The nanobody covered a mostly helical patch of bacterial 6-carboxy-5,6,7,8-tetrahydropterin synthase, where tryptophans and prolines offered nonpolar surfaces among positively charged arginines. Every structure and binding outcome described here was predicted by computer rather than measured.

Target sequence: MAYRISKEFHFSASHRLDGLPQEHPCGRLHGHNYVVELELSAAADGLDGVGFVRDYGDLAPFRRWLDEEVDHRHLNDLLADRNPSAENLARWLYERWLPRFPELSSVRVSETAKTWAEYRP

Starting nanobody, numbered sequentially like the target: QVQLQESGGGLVQAGGSLRLSCATSTHISSLEQVAWFRQAPGKEREFVAVLYIVSSLTDYANSVKNRFTISRDNAKNTVYLQMNSLKPEDTAVYYCAANLEFTVRPTPSTFDNWGQGTQVTVSS

Predicted structure:
């Protein structure tokens, strides 16, 4: 792909990771301030008539969904079939939002300012 | 609000085919998703197929995969469900549903706009 654009989104949510030792901090219910980065890509001839991969404003459905369905919620309810680790959340978001953003090339998730998980199929 | 009207239901023998139509009151391009659901007597409404308008991607319930095809005709503001190799188990009222805003899961609770349904009966 010749072009990439990205946008960061923020939300707060709780989660619990099952299968960890009882004393492990992530094994208990706790919260994070998440950052999610959507990356959209295009080939060299894949820009639209204005010269965009996709207008950043067109990502509004994702922001609204985060605000309405994810922010201040419990991620275990959202990802009922897997532990809501940053890695699993990145892949889950990619798979669920690809039908809306066909240019989506990766999703990155951060639970802290210094660590990131990326799903790039 | 989007108004939806299903048609094309009826009685058909097992192994036969039917095409259902869902006429929409607005341009298909203004929708985010159009889906078909079905409800057999005594059962809950279940997902059959979805068309994602922006990407043109489709998805199907496992029980109908490779037998049913969802499609659209933008000029007629109509979404279709082509049902081939019909089985008695496909007997149900079929509902068209649509959303103006994208949802991550095509379940009955995530769709706000519904048709009245059309009966499909598959005899053995």
């Amino acid at each position: 792909m010749a072009y990439r654009i990205s946008k960061e989104f923020h939300f707060s949510a709780s989660h619990r990771l099952d299968g960890l030792p009882q004393e492990h901090p992530c094994g208990r219910l706790h919260g994070h301030n998440y950052v999610v980065e959507l990356e959209l890509s295009a080939a060299a001839d894949g820009l639209d008539g204005v010269g965009f991969v996709r207008d950043y404003g067109d990502l509004a459905p994702f922001r609204r969904w985060l605000d309405e369905e994810v922010d201040h919620r419990h991620l275990n309810d959202l990802l009922a079939d897997r532990n809501p680790s940053a890695e699993n959340l990145a892949r889950w978001l990619y798979e669920r939002w690809l039908p809306r953003f066909p240019e989506l090339s990766s999703v990155r998730v951060s639970e802290t300012a210094k660590t990131w998980a990326e799903y790039r199929p | 609000q989007v108004q939806l009207q299903e048609s094309g239901g009826g009685l058909v023998q097992a192994g036969g085919s039917l095409r259902l139509s869902c006429a929409t009151s607005t341009h298909i391009s203004s929708l985010e998703q159009v889906a078909w659901f079905r409800q057999a007597p005594g059962k809950e409404r279940e997902f059959v197929a979805v068309l994602y308008i922006v990407s043109s991607l489709t998805d199907y319930a496992n029980s109908v995969k490779n037998r049913f095809t969802i499609s659209r005709d933008n000029a007629k503001n109509t979404v279709y469900l082509q049902m081939n190799s019909l089985k008695p188990e496909d007997t149900a009222v079929y509902y068209c549903a649509a959303n103006l805003e994208f949802t991550v899961r095509p379940t009955p609770s995530t769709f706000d706009n519904w048709g009245q349904g059309t009966q499909v009966t598959v005899s053995s």

At the start, the binder's CDR2 loop gathered around target Pro99, while CDR3 lay against target Trp65, Arg96 and Trp97. Two binder glutamates, Glu32 and Glu101, formed salt bridges with target Arg100 and Arg64, respectively.

## Candidate 1: Neighbors in CDR3

Together, V104P and R105N were predicted to improve binding. Binder Pro104 kept valine's packing against target Trp65, Arg96 and Trp97 and added a backbone hydrogen bond to that arginine. Binder Arg105 had hydrogen-bonded to the backbone of target Leu78, but also placed a positive charge near target Arg96. Neutral asparagine gave up the bond and probably relieved repulsion. Both mutations entered the running best.

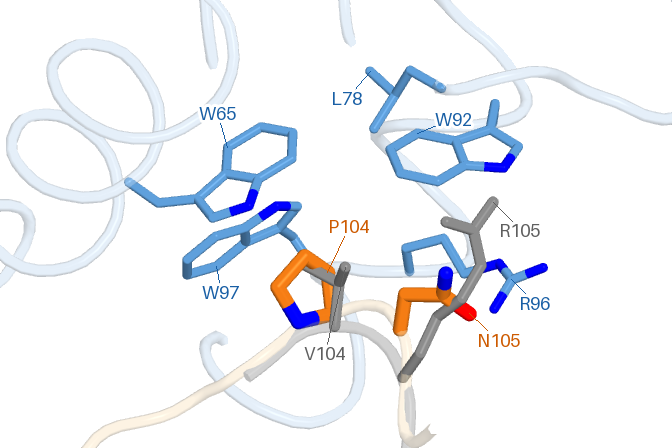
V104P and R105N near target Trp65, Leu78, Arg96 and Trp97, with old side chains gray, new ones orange and target residues blue. Only one of the repeated predictions is pictured each time, with dashes for its possible hydrogen bonds; the text follows the consensus of the predictions, so the two can differ.

## Candidate 2: Arginine, tyrosine and methionine

Y52R, L57Y and E101M were predicted to impair binding severely, leaving no reliable pose. Binder Tyr52 and Leu57 had rested against target Pro99, whose nonpolar ring seems a poor partner for arginine. Uncharged methionine also could not replace the salt bridge to target Arg64.

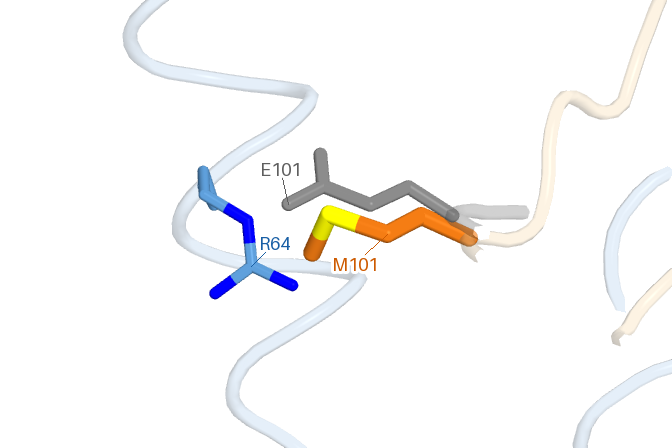
E101M beside target Arg64, overlaid on the earlier pose.

## Candidate 3: Charges in CDR3

The pair E101Y and P104R was predicted to impair binding greatly, and the nanobody could not be placed with confidence. Removing the acidic partner of target Arg64 while adding a positive charge near target Arg96 plausibly made CDR3 a poor electrostatic match.

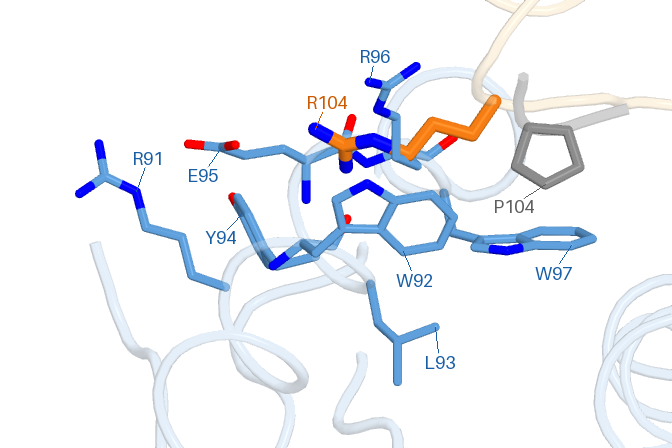
P104R on the earlier pose, with target Trp92, Arg96 and Trp97.

## Candidate 4: Polar side chains in two loops

Combining Y52K, S55D and F102H was predicted to impair binding sharply. Binder Ser55 had hydrogen-bonded to the backbone of target Pro99, and binder Phe102 had leaned on target Trp97 and Arg100. No dependable pose emerged, perhaps because aspartate lacks serine's hydrogen-bond donor, while lysine and histidine offer less flat, nonpolar surface than the rings they replaced.

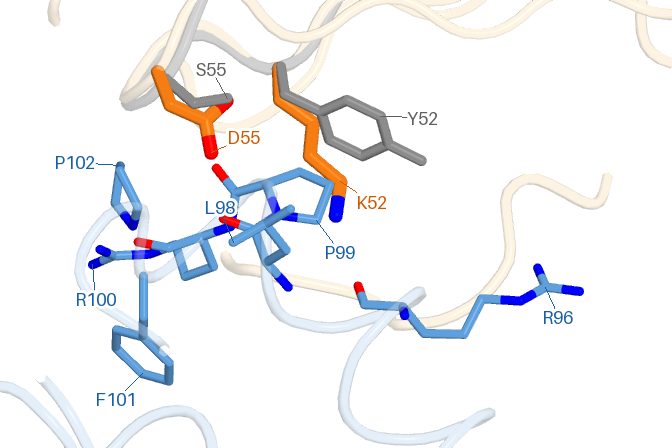
S55D and Y52K around target Pro99, superimposed on the earlier pose.

## Candidate 5: Across CDR1 and CDR2

E32K, Y52P and V54G were predicted to impair binding heavily, with the nanobody's position left uncertain. Binder Glu32 and Val54 had both touched target Arg100. Lysine probably turned a salt bridge into repulsion, while glycine and proline removed packing surface and may have reshaped CDR2.

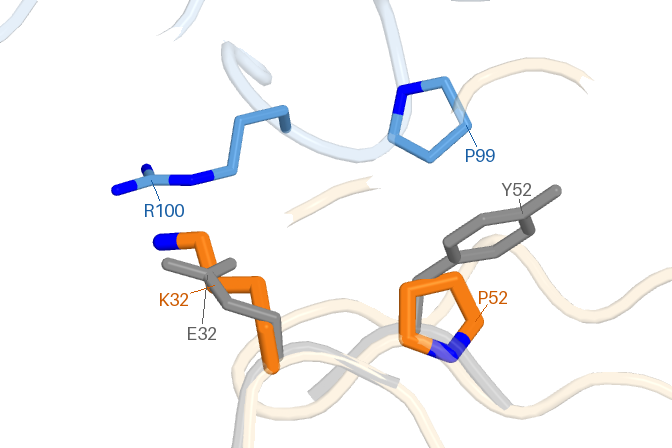
E32K and Y52P on the earlier pose, beside target Pro99 and Arg100.

## Candidate 6: Aromatic rings

The aromatic set Y52F, S55F and F102Y was predicted to impair binding badly, and gave no trustworthy pose. Two mutations merely removed or added a hydroxyl. S55F was more drastic, putting a bulky ring where serine had bonded to target Pro99, though its effect was not isolated.

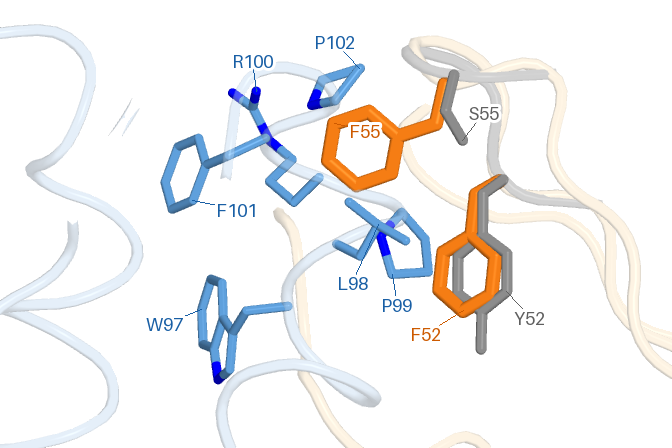
S55F and Y52F near target Pro99 and Pro102, overlaid on the earlier pose.

## Candidate 7: A serine and two prolines

S55L, P104D and P106Y were predicted to impair binding severely. The contacts could not be resolved, but leucine lacks the hydroxyl of binder Ser55, and aspartate probably suited target Trp65 and Trp97 less than proline had. Binder Pro106 had only grazed target Arg96.

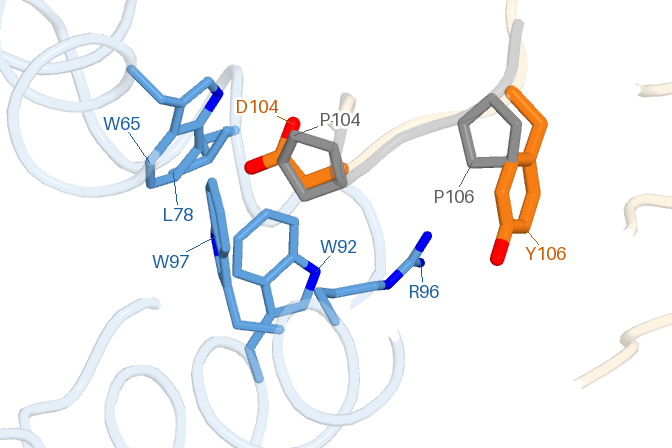
P104D and P106Y on the earlier pose, with target Trp65, Arg96 and Trp97.

## Candidate 8: Larger aliphatic residues

Pairing V54I with S55L was predicted to impair binding greatly, with no convincing pose. Isoleucine added just one carbon to the side chain against target Arg100. The likelier cause was leucine, which added bulk and could not make serine's hydrogen bond to target Pro99.

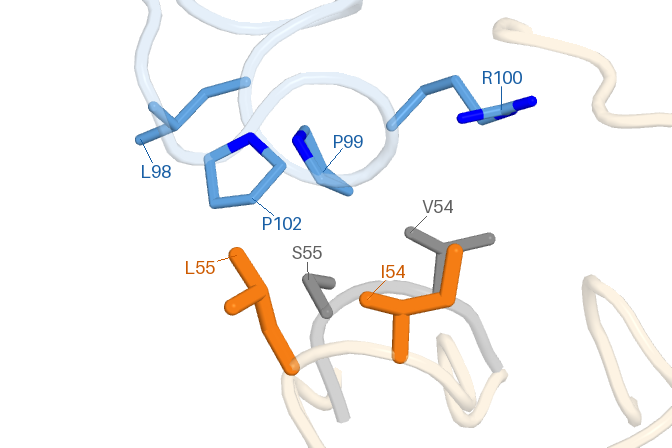
S55L and V54I beside target Pro99, Arg100 and Pro102.

## Candidate 9: Redistributing bulk in CDR2

Y52W, V54A and L57I were predicted to impair binding. Binder Trp52 and Ile57 still met target Pro99, and the isoleucine also reached target Leu98. Elsewhere, binder Asp59 gained a salt bridge to target Arg96, and binder Phe102 reached target Pro99. However, binder Ala54 and Glu32 no longer packed against target Arg100, a loss that may have outweighed those gains.

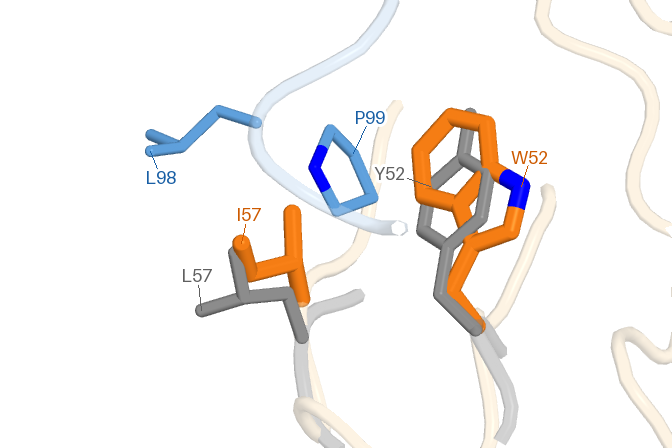
L57I and Y52W next to target Leu98 and Pro99.

## Candidate 10: Alanine, glutamine and glycine

V34A, V54Q and S56G were predicted to improve binding, and all joined the running best. Binder Gln54 kept valine's contact with target Arg100, where a longer, polar side chain may fit well. Binder Ser55 shifted its packing from target Pro99 to Pro102 while retaining its hydrogen bond. Binder positions 34 and 56 had no lasting target contact before or after, so the source of the gain remained unclear.

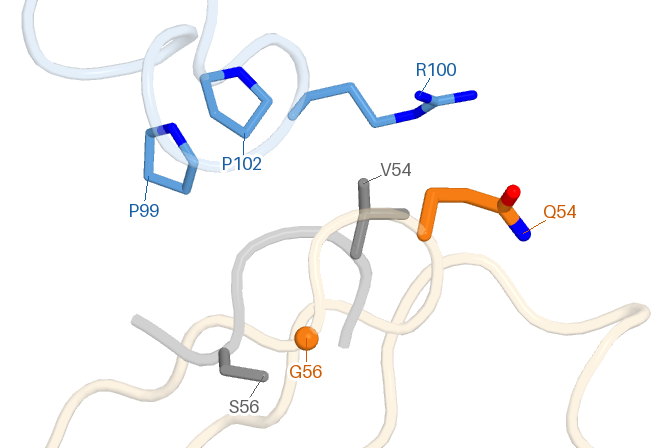
V54Q and S56G with target Pro99, Arg100 and Pro102.

## Candidate 11: Farther along CDR3

As a group, P106L, S109E and F111M were predicted to improve binding and were carried forward. None of these positions steadily touched the target in either design, so contacts did not explain the result. An altered loop shape or extra negative charge might have helped indirectly.

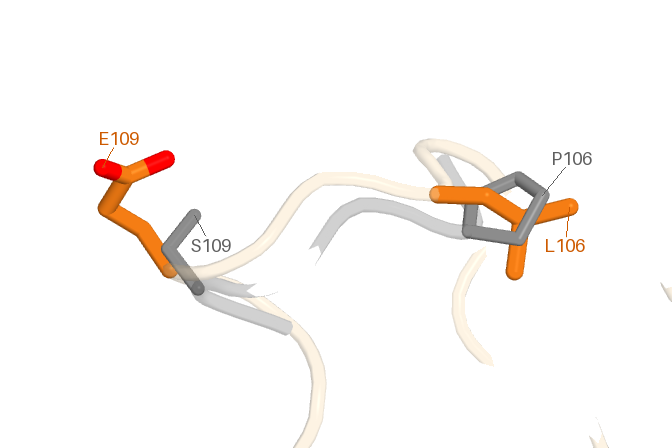
P106L and S109E, with no target residue close enough to show.

## Candidate 12: Positions 55, 104 and 105

S55R, P104M and N105D were predicted to impair binding sharply. In the running best, binder Pro104 and Asn105 now both touched target Trp92, and the asparagine hydrogen-bonded to target Arg96. The candidate had no reliable pose. Flexible methionine and charged aspartate may have disturbed that fit, while S55R brought positive charge near target Arg100.

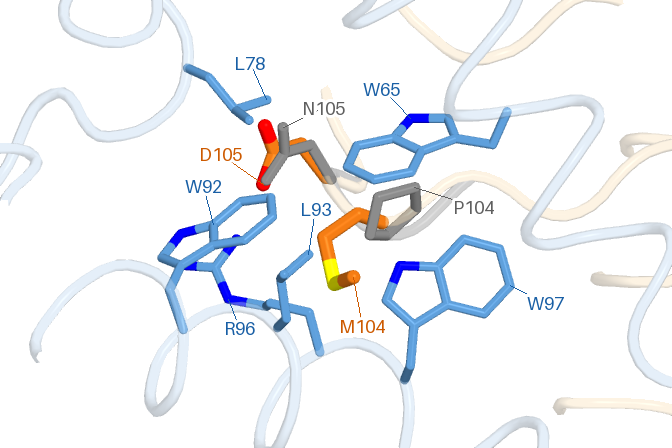
P104M and N105D on the earlier pose, among target Trp65, Trp92, Arg96 and Trp97.

## Candidate 13: Phenylalanine and arginine

Introducing E101F and N105R was predicted to impair binding heavily, leaving the placement uncertain. The starting design had accommodated binder Arg105, so its return alone seems an incomplete explanation. Here, possible repulsion from target Arg96 came with removal of the salt bridge to target Arg64.

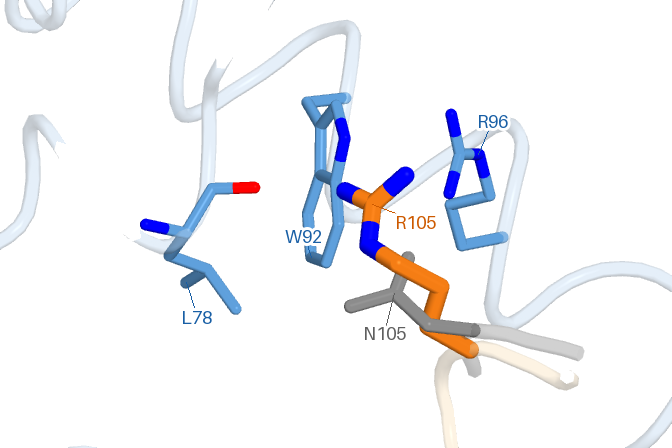
N105R near target Leu78, Trp92 and Arg96, superimposed on the earlier pose.

## Candidate 14: Around the target's prolines

Y52F, S55V and L57R were predicted to impair binding greatly. Binder Phe52 still lay against target Pro99, and binder Val55 against target Pro102, but serine's hydrogen bond was gone. Binder Arg57 only brushed target Leu98 and Pro99. Losing both the bond and leucine's packing probably contributed.

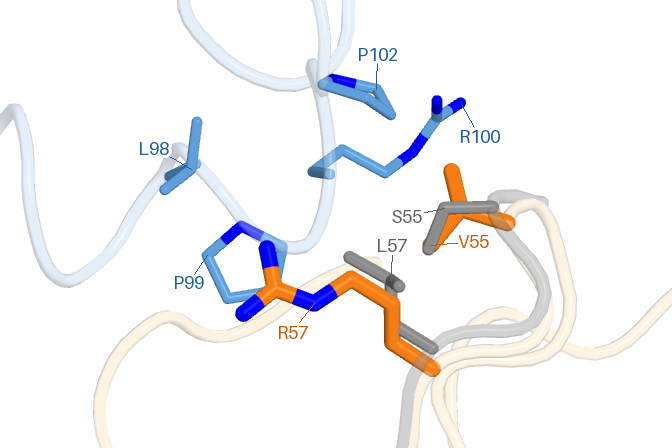
S55V and L57R alongside target Leu98, Pro99 and Pro102.

## Candidate 15: An acid and two rings

Together, Y52D, S55F and P104F were predicted to impair binding severely, and no clear pose emerged. The CDR2 mutations removed both a ring and a hydrogen bond from target Pro99, while phenylalanine may have been too large for proline's place among the target's tryptophans.

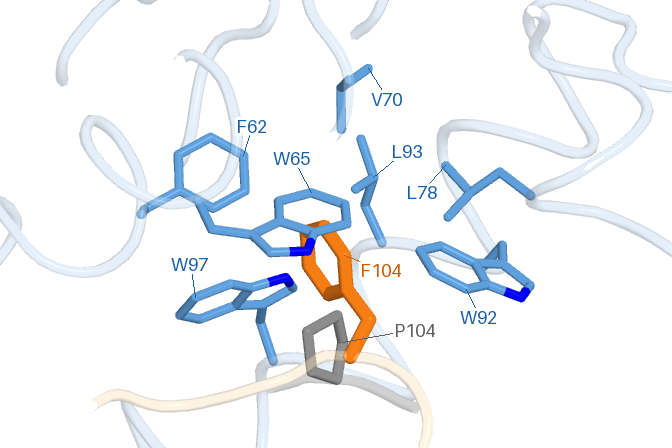
P104F on the earlier pose, amid target Trp65, Trp92 and Trp97.

## Candidate 16: One mutation per loop

E32L, Y52H and P104A were predicted to impair binding badly, without a dependable pose. Leucine could not form the salt bridge to target Arg100, and the smaller histidine and alanine probably covered less of target Pro99 and the target's tryptophans, respectively.

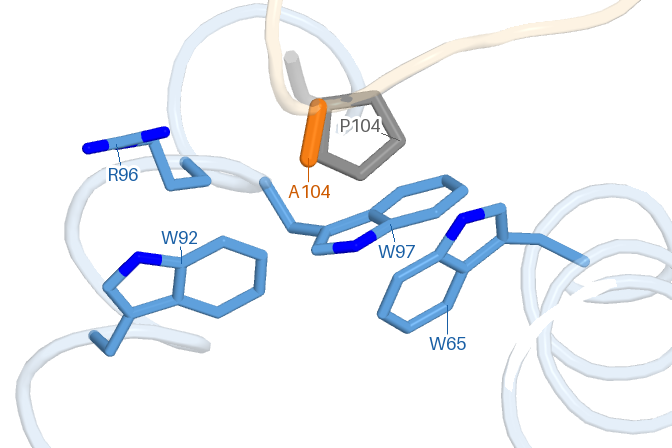
P104A overlaid on the earlier pose, with target Trp65, Trp92, Arg96 and Trp97.

## What the predictions favor

Candidate 11 was the overall best, carrying V34A, V54Q, S56G, V104P, R105N, P106L, S109E and F111M. These mutations were predicted to improve binding greatly over the start, with a confidently modelled interface.

Final sequence: QVQLQESGGGLVQAGGSLRLSCATSTHISSLEQAAWFRQAPGKEREFVAVLYIQSGLTDYANSVKNRFTISRDNAKNTVYLQMNSLKPEDTAVYYCAANLEFTPNLTPETMDNWGQGTQVTVSS

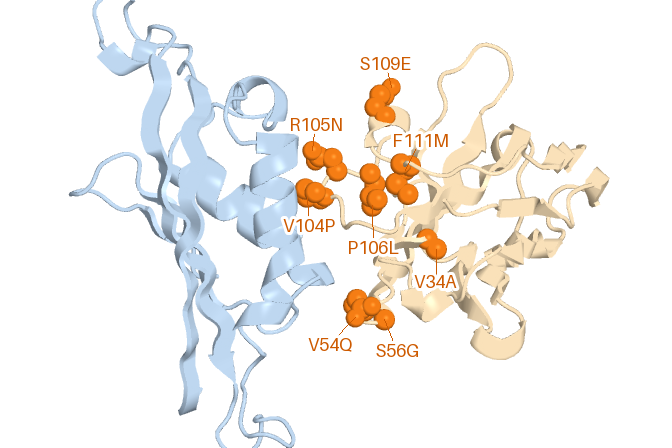
The final complex, with the target pale blue, the binder pale orange and side chains that differ from the start as orange spheres.

In the binder's CDR3, the predictions favor compact Pro104 against the target's three tryptophans, aromatic Phe102 against target Trp97 and Arg100, and neutral Asn105 bonding to target Arg96. In CDR2, they favor small, hydrogen-bonding Ser55 at the backbone of target Pro99, with binder Tyr52 and Leu57 covering that proline. Binder position 54 appears to need enough length to reach target Arg100, and binder Glu32 and Glu101 supply acidic partners for target Arg100 and Arg64.

Because mutations always came in groups, these preferences are inferences. Still, every candidate that replaced binder Ser55, Pro104, Glu32 or Glu101 was predicted to impair binding greatly. The predictions favor keeping those residues, and avoiding extra bulk at binder position 55 or new positive charge facing this arginine-rich surface.